Student: A phenylalanine on a target helix sits amid side chains from both binder helices. The target is a response regulator receiver domain-containing protein from Friedmanniella, and its partner is a 68-residue minibinder.

Target sequence: MIRVLVADDHPFVRAGVAELLKSAEGVELVGQCADGAEVVQVADALEPDVIVMDVDTPVQSGFEATRQLMSRHPDLRVIILSVSVVTGGGPAMAARAGAVGYILKGQPAHLLEAVRAVAAGGTAWPPTFTPPTNEAEPGR

Starting binder: MRASEKNISDEEYERILRRLKRLFRKARREETSPEGQEIFLRYVVMKLKRKGIAPDAIRRIIEELRRL

Tutor: Every structure and outcome here comes from computational prediction, with no binding measured.

Student: In the binder's first helix, A27 rests against the target's P11 and that phenylalanine, F12. What does A27D do?

Tutor: It is predicted to destabilize the complex severely. The variant has no reliable placement on the target, perhaps because a carboxylate is costly to bury against nonpolar rings.

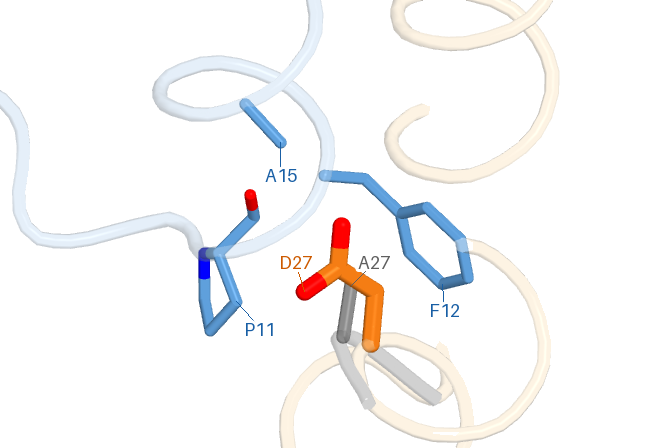
A27D laid onto the earlier pose near target P11, F12 and A15, with the old side chain gray, the new one orange and target residues blue. In every panel, a dashed line is a polar contact in that particular model; only those that persist from model to model count as bonds in the text.

Student: Binder E30 touches target P11. How does E30V fare?

Tutor: It ranks about level, so the starting design remains our template. Valine also meets P11, suggesting that this contact needs no charge.

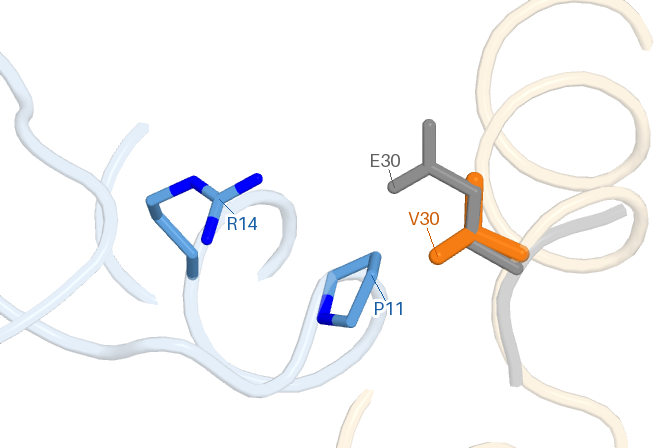
E30V beside target P11 and R14.

Student: In the second helix, M46 lies against target L20, P108 and A109. What about M46L?

Tutor: Little changes, and it is not kept. Leucine covers the same nonpolar patch, apparently an adequate replacement, although binder Y43 loses its packing against target K105.

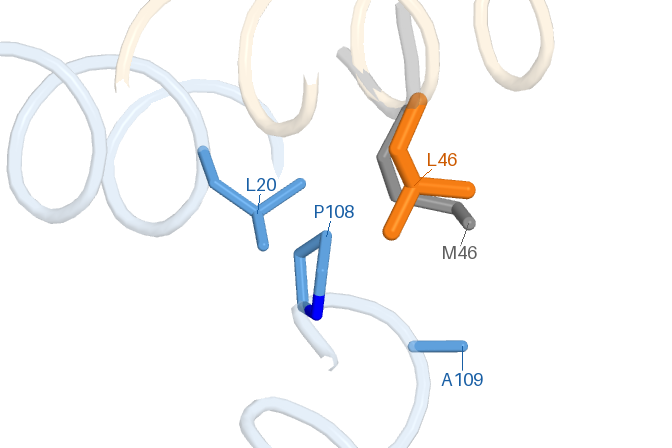
M46L with target L20, P108 and A109.

Student: Binder L23 leans on target E19. What happens with L23Y?

Tutor: That is a large predicted loss. Tyrosine still meets E19, so the contacts don't explain it; a bulky ring may fit poorly here.

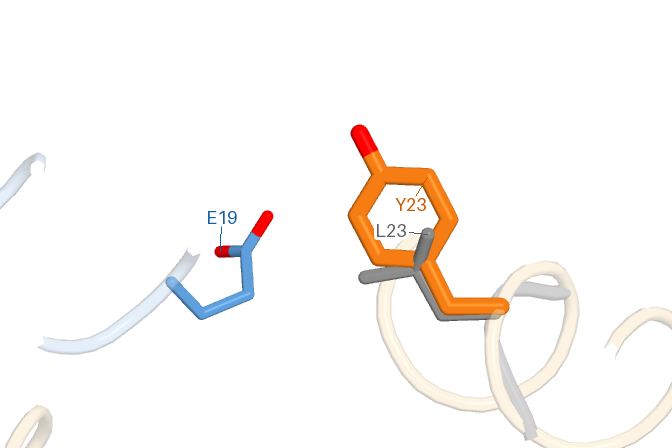
L23Y next to target E19.

Student: R50 touches target L112 and sits near the like charge of target R116. And R50K?

Tutor: The ranking holds steady, and the template stays. Lysine keeps the L112 contact without the close approach to R116, so that repulsion may matter little.

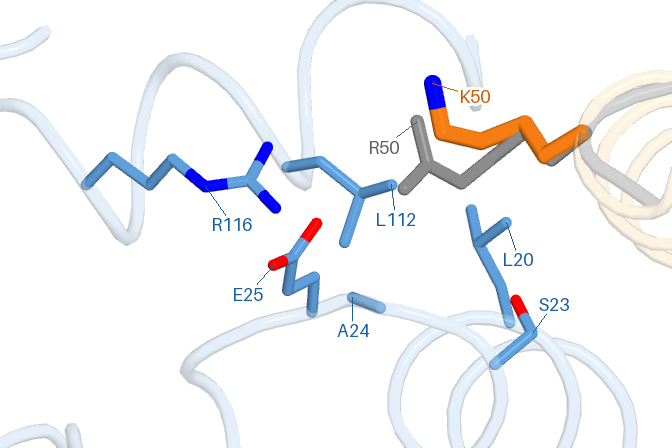
R50K among target L20, S23, A24, E25, L112 and R116.

Student: K47 contacts target E19, L20 and S23, forming a salt bridge with E19. What does K47A do?

Tutor: It is predicted to stabilize the complex and becomes the template. Alanine touches E19 without the bridge, and binder K51 now reaches target S23. A short side chain may let the helix settle more comfortably.

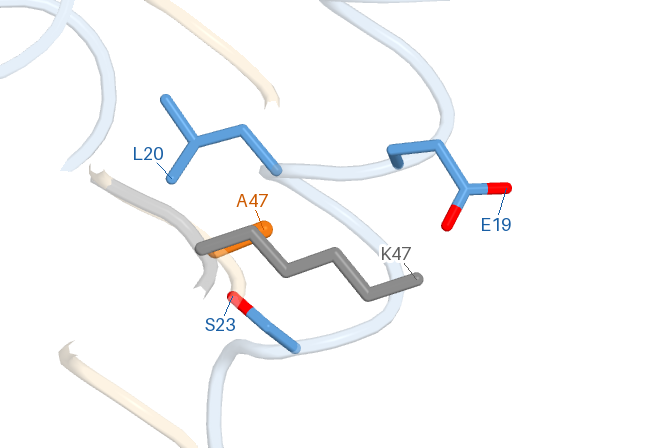
K47A with target E19, L20 and S23.

Student: With A47 now against target E19, how does A47R compare?

Tutor: It ranks far lower, so alanine stays. Arginine forms a salt bridge with E19, hydrogen-bonds to its backbone and touches target S23, which binder K51 no longer reaches. Both long, positive residues trail alanine, suggesting that their bulk costs more than the bridge repays.

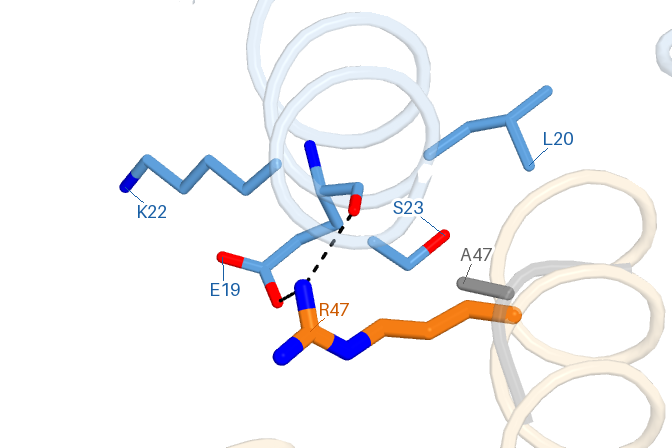
A47R near target E19, L20, K22 and S23.

Student: In the binder's loop, E31 touches target P11 and F12 and hydrogen-bonds to the F12 backbone. What about E31D?

Tutor: The prediction is essentially unchanged, and glutamate stays. The shorter aspartate meets both residues but loses the hydrogen bond, which therefore looks dispensable.

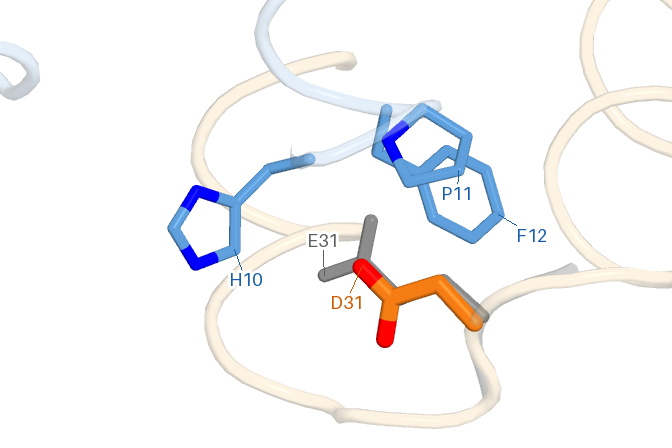
E31D beside target H10, P11 and F12.

Student: Back at M46, on target L20, P108 and A109, what does M46E do?

Tutor: It ranks alongside the template without replacing it. Glutamate keeps those neighbors, and binder Y43 picks up target L111. Perhaps the position is open enough for glutamate's methylenes to touch the patch while its charge stays in water.

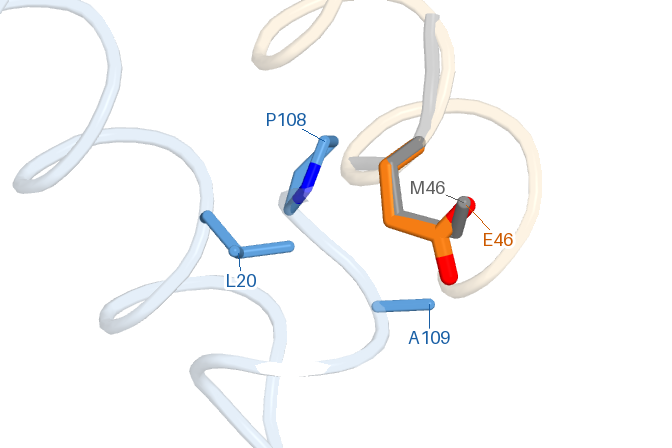
M46E with target L20, P108 and A109.

Student: Binder Q37 sits against target F12. How does Q37E fare?

Tutor: There is no clear gain or loss, so it is set aside. Glutamate still touches F12, while binder E31 loses both its contact and its hydrogen bond there, again suggesting that the loop's hold is not essential.

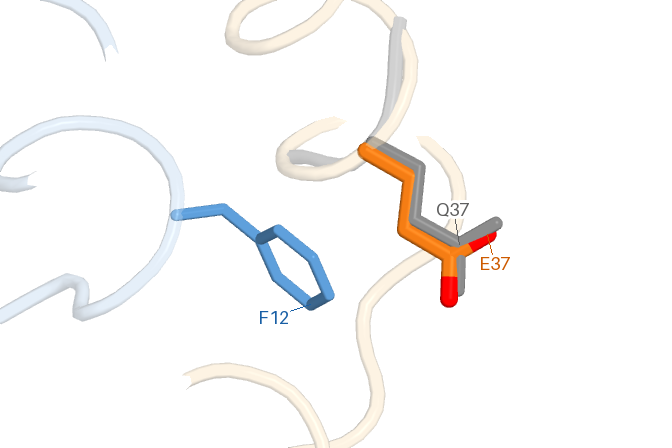
Q37E next to target F12.

Student: Binder G36 only grazes target F12. What comes of G36N?

Tutor: A predicted gain, and the substitution joins K47A in the template. Asparagine reaches target V13, and binder E31 adds a contact with target H10. The side chain probably fills space that glycine leaves empty, and it may also steady the helix.

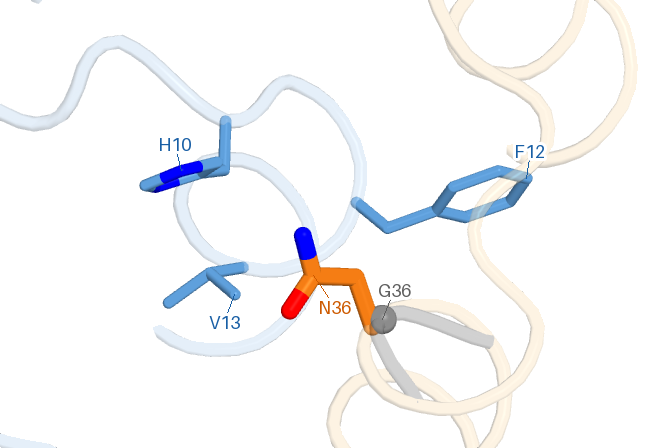
G36N with target H10, F12 and V13.

Student: Next door, Q37 still rests on target F12. What about Q37H?

Tutor: This variant ranks lower. Histidine also touches F12, so the contacts offer no explanation. Since glutamate is tolerated on the previous template, a flexible chain may suit the spot better than a ring.

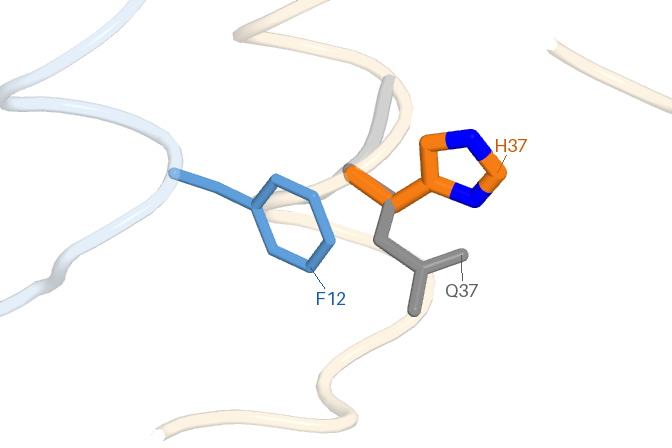
Q37H beside target F12.

Student: R42 hydrogen-bonds to the backbone of target G106 and lies against target P108. And R42Q?

Tutor: It comes out about even, and arginine stays. Glutamine only brushes those residues, which suggests that arginine's longer reach adds little overall.

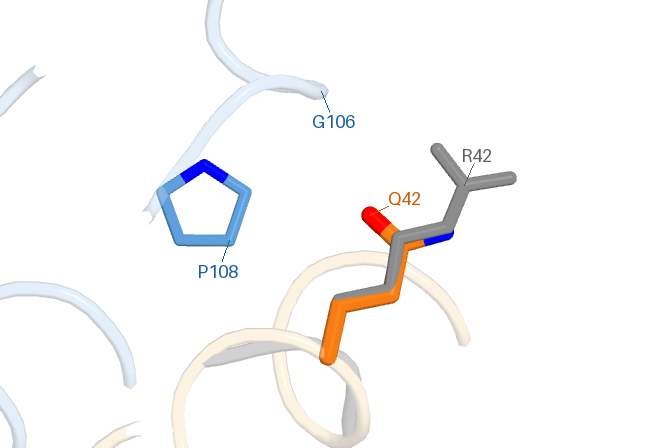
R42Q near target G106 and P108.

Student: Returning to R50, against target L112 and close to target R116, what does R50Q do?

Tutor: The effect is neutral, leaving the template as it is. Glutamine keeps L112, adds target S23 and removes the charge. As with lysine, easing the repulsion seems to buy little.

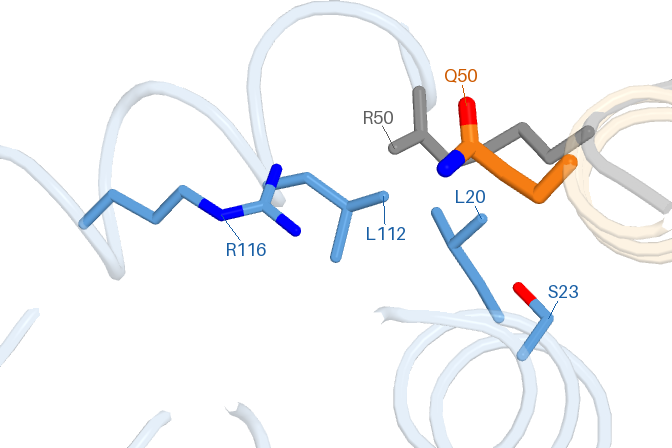
R50Q among target L20, S23, L112 and R116.

Student: R2, in a loop at the binder's start, has no lasting contact with the target. How does R2N fare?

Tutor: It ranks much the same and is not carried forward. Asparagine makes no stable contact either, presumably because the position lies outside the interface.

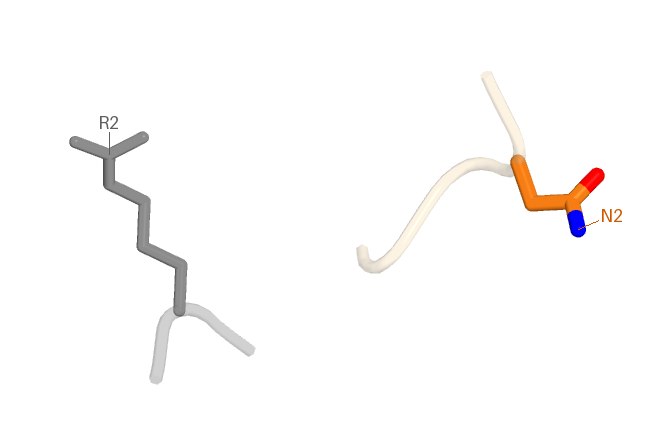
R2N with the old binder laid onto the new pose and no target residue near enough to draw.

Student: A27 sits against target P11 and F12. What happens with A27F?

Tutor: It is predicted to destabilize the complex greatly. Phenylalanine keeps both contacts and even adds target A15, so lost contact is not the explanation. With aspartate also faring badly, the position seems to need a residue that is both small and nonpolar.

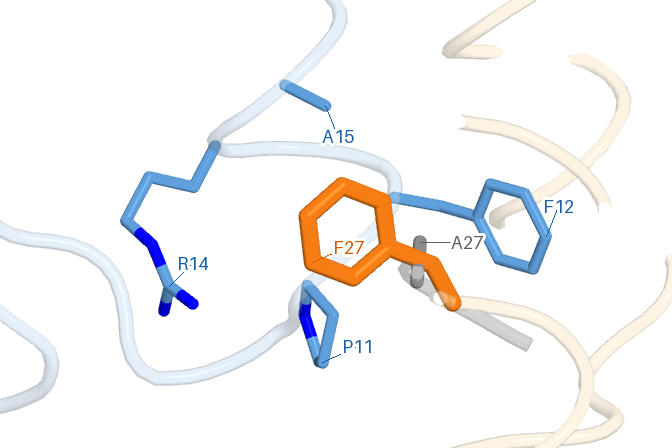
A27F with target P11, F12, R14 and A15.

Student: Binder L23 rests on target E19. What does L23F do?

Tutor: It brings a predicted loss. Phenylalanine scarcely reaches E19. Tyrosine keeps that contact yet also ranks lower, so aromatic shape is a likelier shared problem than the contact itself.

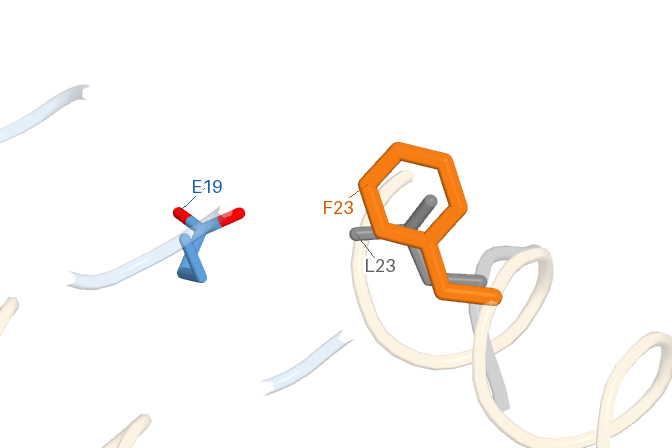
L23F next to target E19.

Student: Which design ranks highest overall?

Tutor: The template carrying K47A and G36N. It ranks far higher than the start, and its interface is predicted with confidence.

Final binder: MRASEKNISDEEYERILRRLKRLFRKARREETSPENQEIFLRYVVMALKRKGIAPDAIRRIIEELRRL

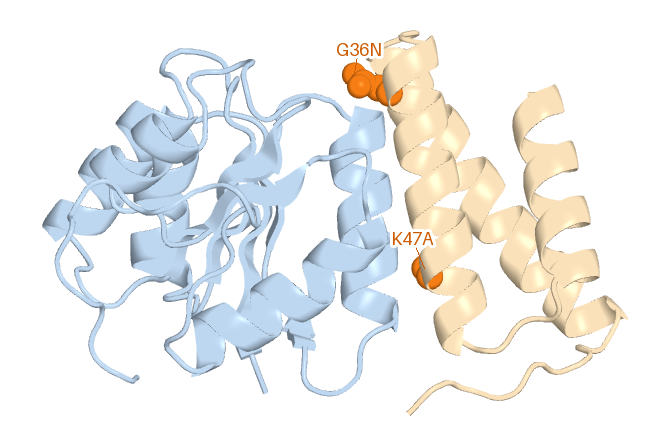
The whole final complex, with the target pale blue, the binder pale orange and the side chains from G36N and K47A as orange spheres.

Student: So what does this target want from a binder?

Tutor: The predictions favor a close wrap around target P11 and F12, with binder F24, A27, R28, E31, Q37 and F40 surrounding the phenylalanine. Binder I39 meets target V13 and K105, while binder Y43 spans target G16, V17, L20, K105 and P108 and hydrogen-bonds to the K105 backbone. The aromatic F24, F40 and Y43 look central, but no variant tests them.

On the binder, the preferred choices are a small nonpolar residue at 27, asparagine over glycine at 36 to reach target V13, and leucine at 23 with alanine at 47 beside target E19. In the final model, that glutamate finds its salt bridge with binder R19. Binder positions 30, 31, 42, 46 and 50 tolerate the substitutions tried, and 37 accepts glutamine or glutamate.

The predictions argue against aspartate or a bulky ring at 27, aromatic rings at 23, histidine at 37, and long positive side chains at 47, even when they form a salt bridge. At this site, suitable size and shape appear to matter more than extra polar bonds.